# Reading the interface of a minibinder for streptothricin hydrolase

We start from a 68-residue minibinder set against bacterial streptothricin hydrolase.

Target sequence: MIDKTALVIVDTQSIITYHSYHGEEIVDKISSLQAKARQLNVPVLFIQHIGPAGSPFEEGAHMTEIHPNIAPLEGEIVIKKTACDAFYETTLHQELLNRGIEHLIIVGFQTQFCIDTACRSAVSHGYEVTLVGDCHSTANTPTLNAISIIDHHNETLNGLGTQHHNITVKDSSEIFASEPR

Starting binder: MSKEELDKLAEEFLDVFLAYEEGNKEKAKGFSAKKLGDNPEDIKEFAKLFSKKAKERGISVNLYSFIR

Predicted complex (target, then binder):
């Protein structure tokens, strides 16, 4: 039900975006979903990764800010995290419960780190998950290029879950689409 | 920032990342991510330089390794 759905935008921060494969194109798609969510009164929540003072991700550095093209509106919550799991030692679960949320639409960065972890942790916390398969990305590694990592995760995560809740991978064009088709 | 300044900062950023992975935070002394201002073009160029340097060294950069 759309009235129990939230859009969760994970770590879509300037440096992470520009470091990631097609990061700016991903931001454009996220911006479109964000606009649709707002039109439909679907809550938009932001997750922001921060590191300790003196580190590259220290709070207050401009490169770690949420990307300006998807800046939060007044009243939209930004949840700061220090671990890959967006639920670990954050208020995310409580904020979702307070809003009566049962279904998360997850977008952002990085595919094999915080996106992977958020999807799996959300299912374990009792949420239904839609991963937007064309709205997450990552950087190349020495062993795998970004495209392979993205494709592998979309294949592996799709249908993964428990007897009660799972992850479904959908294309951005399917999100908030009117029914019947 | 000049291209030379961005290049130097990207090298320092990568060195700090590697120092933290080695458990040697003392090598990161004096680094500040705030040296890079709010100019979007500088941030983009910095990210490109950082990515290129990591690839040239054959390392996988886990941007989240600073959680401790």

The binder's first helix and the loop after it lie over the target's Pro56 and Met63. Its second helix runs past the target's Tyr18 and His19, and its C-terminal loop sets Leu63 and Tyr64 among residues including the target's Ile16, Phe57 and Phe113.

All structures and effects here are a model's predictions, plausible but experimentally unverified. Each trial modifies the incumbent, the best design so far. Substitutions always refer to the binder.

## The two helices and the connecting loop

Trial 1. What does D38P/S51K do to the interaction with the target?

Prediction: It tightens the interaction. In the connecting loop, Pro38 keeps the contact that aspartate made with the target's His62. On the second helix, Lys51 lies against the target's His19, giving up serine's hydrogen bond. Proline may stiffen the loop, but the contacts do not explain the gain. Both substitutions are carried forward.

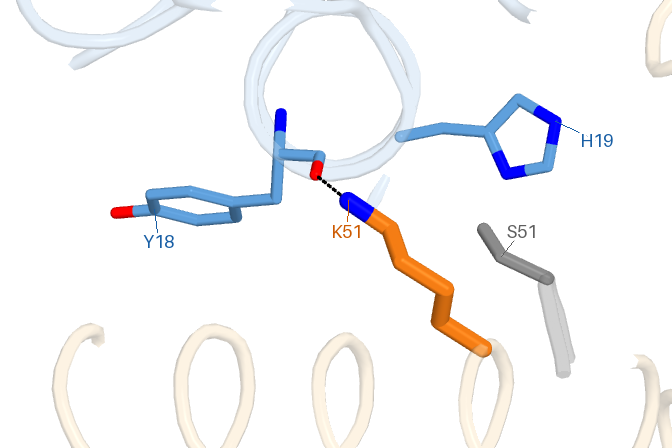
S51K beside the target's Tyr18 and His19, with the old side chain gray, the new one orange and target residues blue. In every panel, a dashed line is a polar contact in that particular model; only those that persist from model to model count as bonds in the text.

Trial 2. Could F17M/E21F weaken the interaction?

Prediction: Yes, it likely weakens it greatly. Phe17, on the first helix, covers the target's Pro56, Phe57 and Met63, whereas methionine only grazes Pro56. Position 21 makes no lasting contact with either side chain. This nonpolar patch probably suits a broad ring better than a flexible chain.

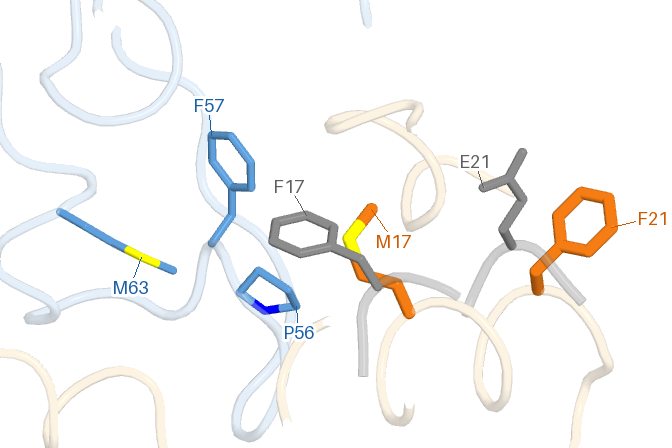
F17M/E21F with the target's Pro56, Phe57 and Met63.

Trial 3. Does Y20M/L36Y reduce the binder's affinity?

Prediction: Yes, affinity seems to fall sharply. On the first helix, Met20 hardly reaches the target's Ser55, where tyrosine rested. In the loop, Tyr36 abandons leucine's contact with the target's Met63 and merely brushes His62. The binder's Phe17 also loses its hold, so the disturbance appears to spread.

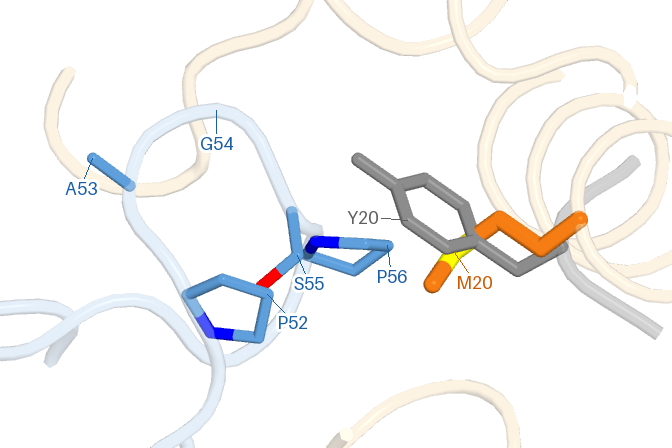
Y20M beside the target's loop from Pro52 to Pro56.

## The second helix and the flanking loops

Trial 4. If P40Q/L63F were the only difference from the incumbent, would binding remain the same?

Prediction: No, it would increase. Pro40, on the second helix, scarcely meets the target, but glutamine's amide hydrogen-bonds to the target's Ser14 and Tyr18, and the residue also touches Pro68. Phe63 keeps leucine's partners, the target's Ile16, His19 and Phe57, and adds Ile15. Elsewhere, the binder's Tyr20 gains hydrogen bonds to the target backbone at Ala53 and Gly54. Either substitution could contribute, and both are kept.

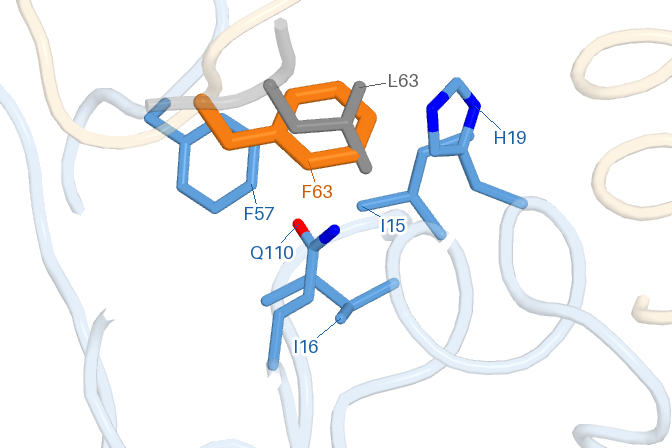
L63F among the target's Ile15, Ile16, His19, Phe57 and Gln110.

Trial 5. Should F46A/A47L be avoided?

Prediction: Yes, binding drops. These neighbours on the second helix trade bulk. Ala46 cannot reach the target's Ile15 and Met63 as phenylalanine does, while Leu47 extends from Tyr18 to Ile15 and His19. The added reach apparently cannot repay the missing ring and the loss of the binder's Tyr20 hydrogen bonds.

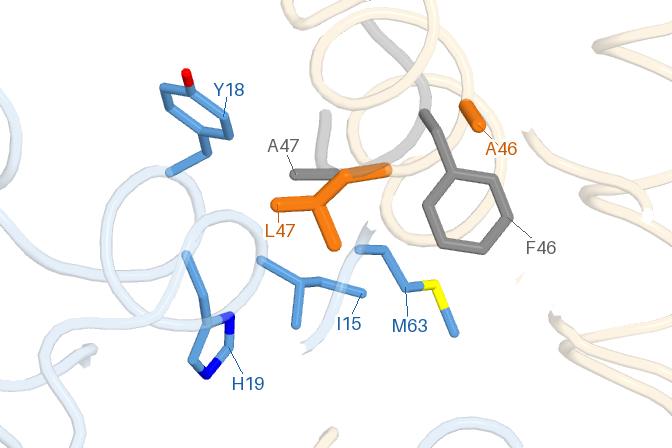
F46A/A47L with the target's Ile15, Tyr18, His19 and Met63.

Trial 6. Does E11D/K34S/S60A leave binding intact?

Prediction: No, it impairs binding. Position 11, on the first helix, stays out of the interface, and Ala60 touches the target's Pro142 as serine did. The shorter Ser34 loses contact with the target's Gly60, and the neighbouring binder Ala33 loses its backbone hydrogen bond to the target's Glu58. A loosened connecting loop is one possible cause.

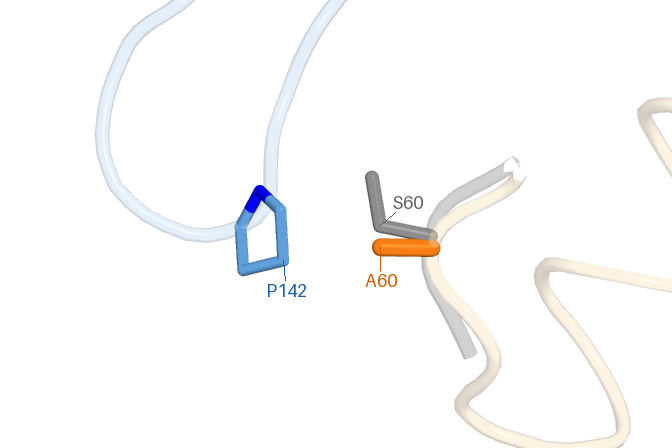
S60A next to the target's Pro142.

Trial 7. What does Y20N/F46M/Y64L do to the interaction?

Prediction: It loosens the interaction. Three rings disappear together. Asn20 only skims the target's Gly54 to Pro56, and Met46 only skims Ile15. Tyr64 hydrogen-bonds to the target's Asp11 and Gln110 backbone within a pocket including His49, Phe113 and Cys114; leucine, with no hydroxyl, retains just Phe113. Any of these losses could matter.

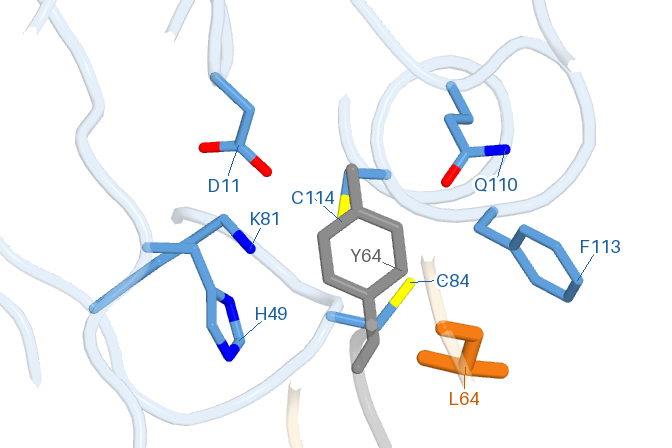
Y64L among the target's Asp11, His49, Gln110, Phe113 and Cys114.

Trial 8. Could S32E/K34R/P38N weaken the interaction?

Prediction: Yes, it likely does. In the connecting loop, Arg34 exchanges lysine's contact with the target's Gly60 for a salt bridge to Glu58 and a hydrogen bond to the Glu59 backbone. Glu32 loses serine's faint contact with Glu58, and Asn38 still meets His62. The binder's Tyr20 loses its hydrogen bonds, and the new, perhaps exposed, salt bridge does not appear to compensate.

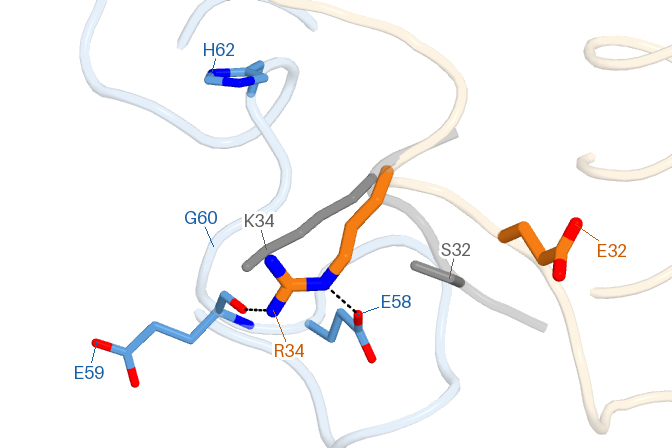
S32E/K34R near the target's Glu58, Glu59, Gly60 and His62.

## Around the C-terminal loop

Trial 9. Does L36F/F63I reduce affinity?

Prediction: Yes, affinity seems to decrease. Phe36 still meets the target's Met63, and Ile63 keeps all of phenylalanine's partners, so the direct contacts explain little. The binder's Phe13 and Val16, however, slip off the target's Met63 and Pro56 respectively. The altered shapes may unseat the first helix.

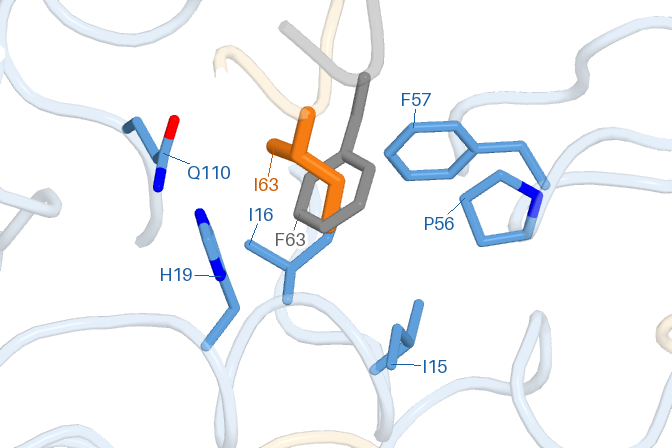
F63I among the target's Ile15, Ile16, His19 and Phe57.

Trial 10. If F13Y/F66I were the only change, would binding remain the same?

Prediction: No, it would decrease. On the first helix, Tyr13 keeps contact with the target's Met63 and adds Pro56. Near the C-terminus, Ile66 loses the ring's contacts with the target's Pro52, Pro56 and Phe57. Hydrogen bonds from the binder's Tyr20 and Ala33 also go, leaving several possible causes.

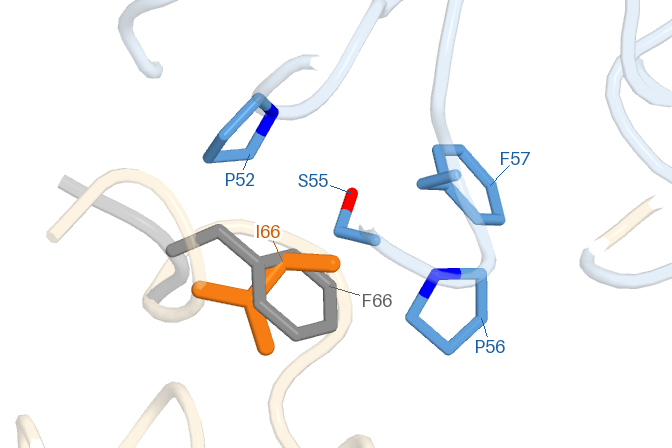
F66I with the target's Pro52, Ser55, Pro56 and Phe57.

Trial 11. Should S60W/F66A be avoided?

Prediction: Not necessarily; it is about neutral. Ala66 also gives up the phenylalanine contacts, but Trp60 spreads beyond the target's Pro142 to Phe113 and Thr141. The large indole may offset the loss, or Phe66 may matter less than its contacts suggest. The incumbent stays.

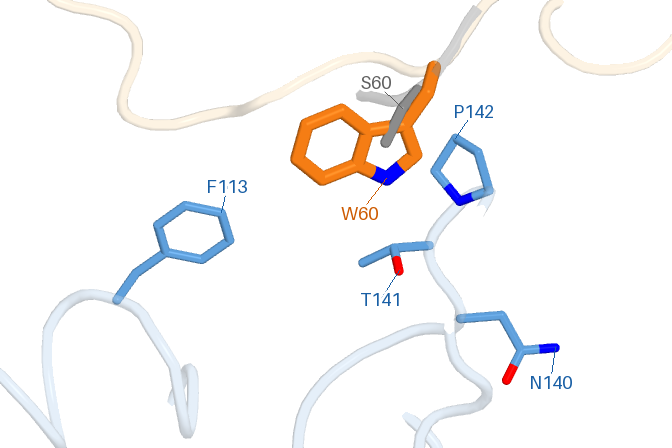
S60W beside the target's Phe113, Asn140, Thr141 and Pro142.

Trial 12. Does S32R/Q40I/I67N leave binding intact?

Prediction: No, it impairs binding. Arg32 finds no stable partner. Ile40 still touches the target's Tyr18 and Pro68 but cannot make glutamine's hydrogen bonds. Asn67, where isoleucine had no lasting contact, hydrogen-bonds to the target's His49 and the backbone of Ile50 and Thr82. These bonds seem not to replace those lost at binder positions 40 and 20.

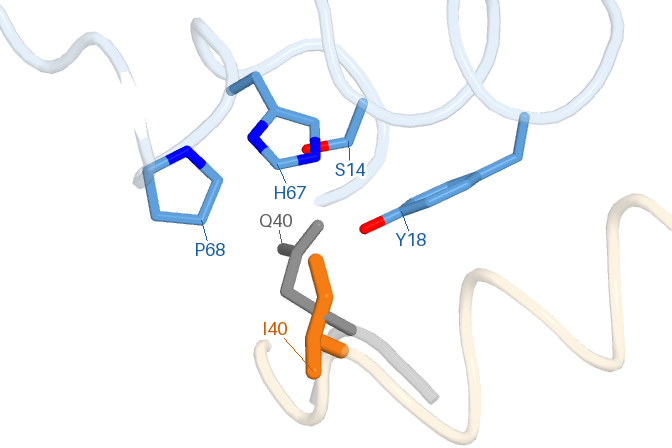
Q40I with the target's Ser14, Tyr18, His67 and Pro68.

Trial 13. What does Y20Q/K44R/F63L do to the interaction?

Prediction: It loosens the interaction. On the second helix, Arg44 preserves lysine's contact with the target's Tyr18 and salt bridge to Glu24. Gln20, though, loses tyrosine's grip on the target's loop around Gly54, and Leu63 no longer reaches Ile15. The missing rings are the likelier cause.

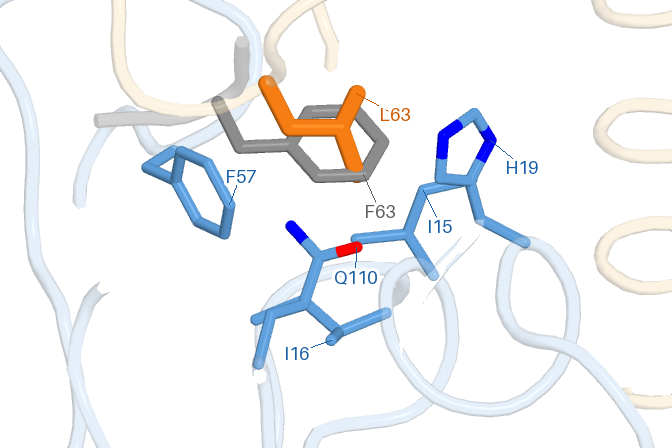
F63L among the target's Ile15, Ile16, His19 and Phe57.

Trial 14. Could Q40K/F63E/Y64R weaken the interaction?

Prediction: Yes, probably severely. Lys40 loses glutamine's hydrogen bonds. Glu63 leaves its largely nonpolar site and, although it hydrogen-bonds to the target's Gln110 and Cys114, brings a negative charge close to Asp11. Arg64 retains only the target's Phe113. Charge repulsion and lost aromatic packing plausibly add up.

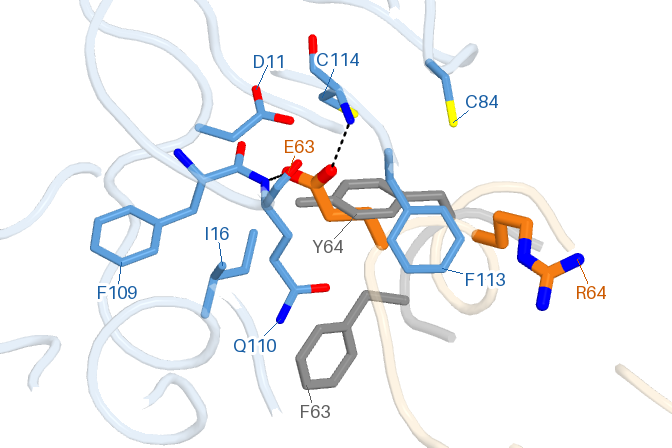
F63E/Y64R with the target's Asp11, Ile16, Gln110, Phe113 and Cys114.

## The rim of the interface

Trial 15. Does G37Q/P38I reduce affinity?

Prediction: Yes, affinity seems to drop steeply. Gln37 contacts the target's His62 more fully than glycine, and Ile38 replaces proline's packing there with a backbone hydrogen bond. Yet the binder's Val16 loses its target contact and Tyr20 its hydrogen bonds. Glycine and proline have unusual backbone preferences, so replacing both may reshape the loop and shift the binder.

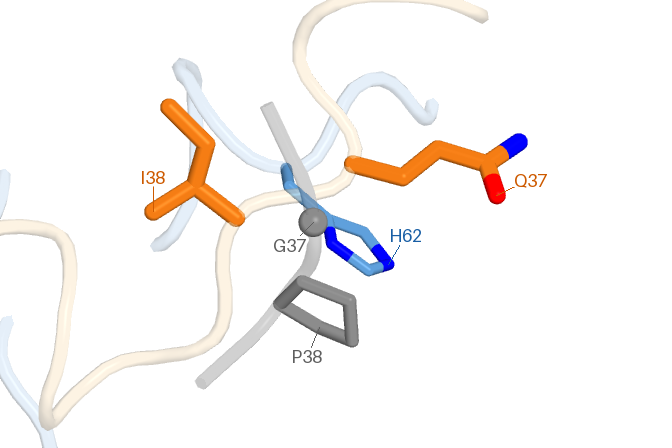
G37Q/P38I near the target's His62, with the old binder laid onto the new pose.

Trial 16. If Y20W/A54E/S60A were the only change, would binding remain the same?

Prediction: No, it would increase. Trp20 keeps contact with the target's Gly54 and Ser55 and the hydrogen bond to the Gly54 backbone, giving up Ala53 but reaching Pro52. On the second helix, Glu54 hydrogen-bonds to the target's His19, where alanine made no contact. Ala60 shifts from the target's Pro142 to Thr141. A broader ring and a new polar contact plausibly help, though S60A, also present in trial 6, earns no separate credit. All three are carried forward.

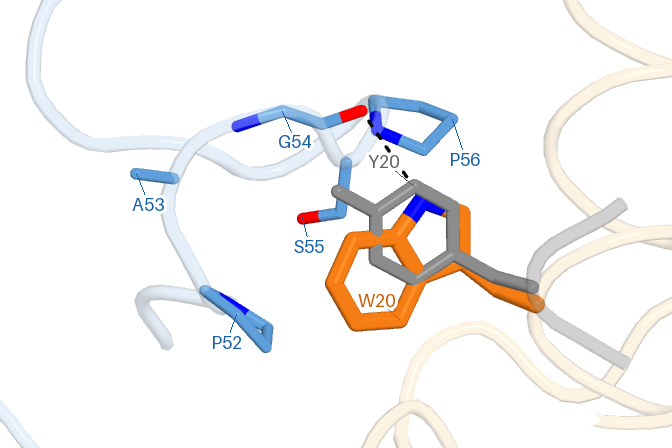
Y20W against the target's loop from Pro52 to Pro56.

Trial 17. Should K44E/A47L/F50L be avoided?

Prediction: Yes, binding drops heavily. Glu44 loses the target's Tyr18 and the salt bridge to Glu24, whose charge it now shares. Leu47 adds the target's Ser14 and Ile15, and Leu50 still meets His19, but the binder's Gln40 loses its hydrogen bonds. Charge reversal and crowding may together displace the second helix.

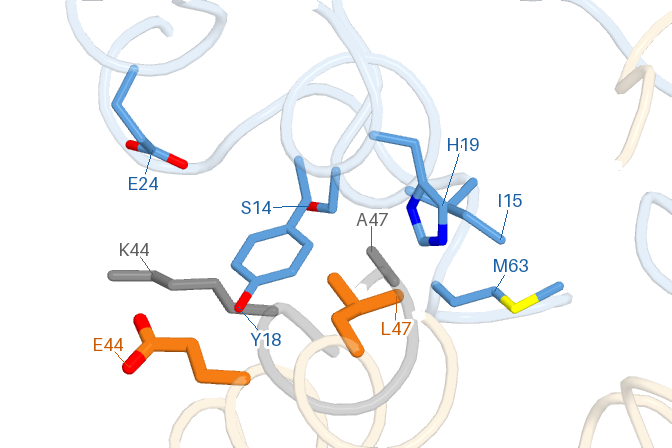
K44E/A47L with the target's Ser14, Ile15, Tyr18, His19 and Glu24.

Trial 18. Does A33I/K44G/F66Y leave binding intact?

Prediction: No, it impairs binding. Ala33 nestles against the target's Pro56, Glu58 and Ala61; the bulkier isoleucine touches Met63 instead and loses the backbone hydrogen bond to Glu58. Gly44 forfeits the salt bridge, and Tyr66 keeps only the target's Pro52. Each loss could contribute.

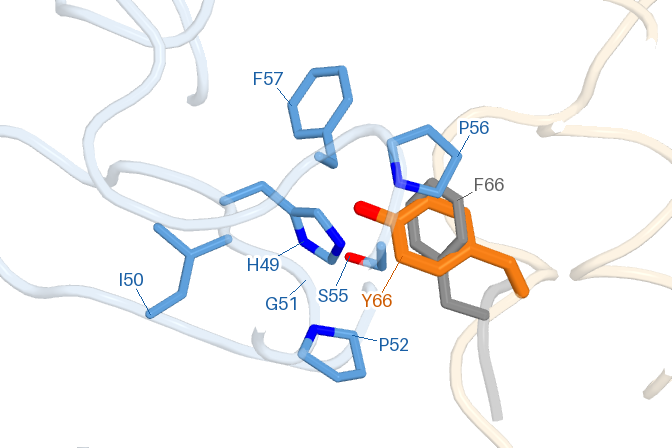
F66Y with the target's Pro52, Ser55, Pro56 and Phe57.

## What the target asks of a binder

The best design comes from trial 16 and carries Y20W/D38P/P40Q/S51K/A54E/S60A/L63F. It is predicted to bind far better than the start, with a confidently modelled interface.

Final binder: MSKEELDKLAEEFLDVFLAWEEGNKEKAKGFSAKKLGPNQEDIKEFAKLFKKKEKERGIAVNFYSFIR

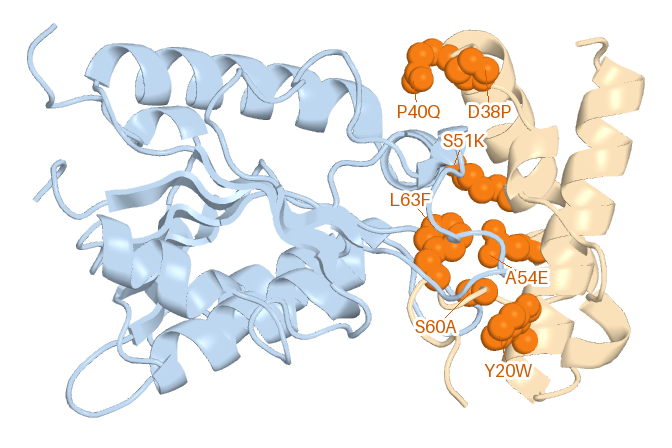
The final complex, with the target pale blue, the binder pale orange and side chains that differ from the start as orange spheres.

Because substitutions came in groups, advice about single positions is inference. The predictions favor aromatic binder residues over the target's nonpolar patches: Phe17 at Pro56 and Phe57, Trp20 along the Gly54 loop, Phe46 at Ile15 and Met63, Phe63 at Ile16 and His19, and Tyr64 at His49, Gln110 and Phe113. Phe66 appears more negotiable, at least alongside Trp60.

Around these rings, they favor well-placed polar side chains: an amide at binder position 40 for the target's Ser14 and Tyr18, a positive charge at 44 for Glu24, and glutamate at 54 for His19. They also favor small residues at binder positions 33 and 47, leucine at 36, and the Gly37–Pro38 pair.

The predictions argue against stripping the central rings, placing acids near the target's Asp11 or Glu24, and chasing a new hydrogen bond or salt bridge at the cost of contacts already in place.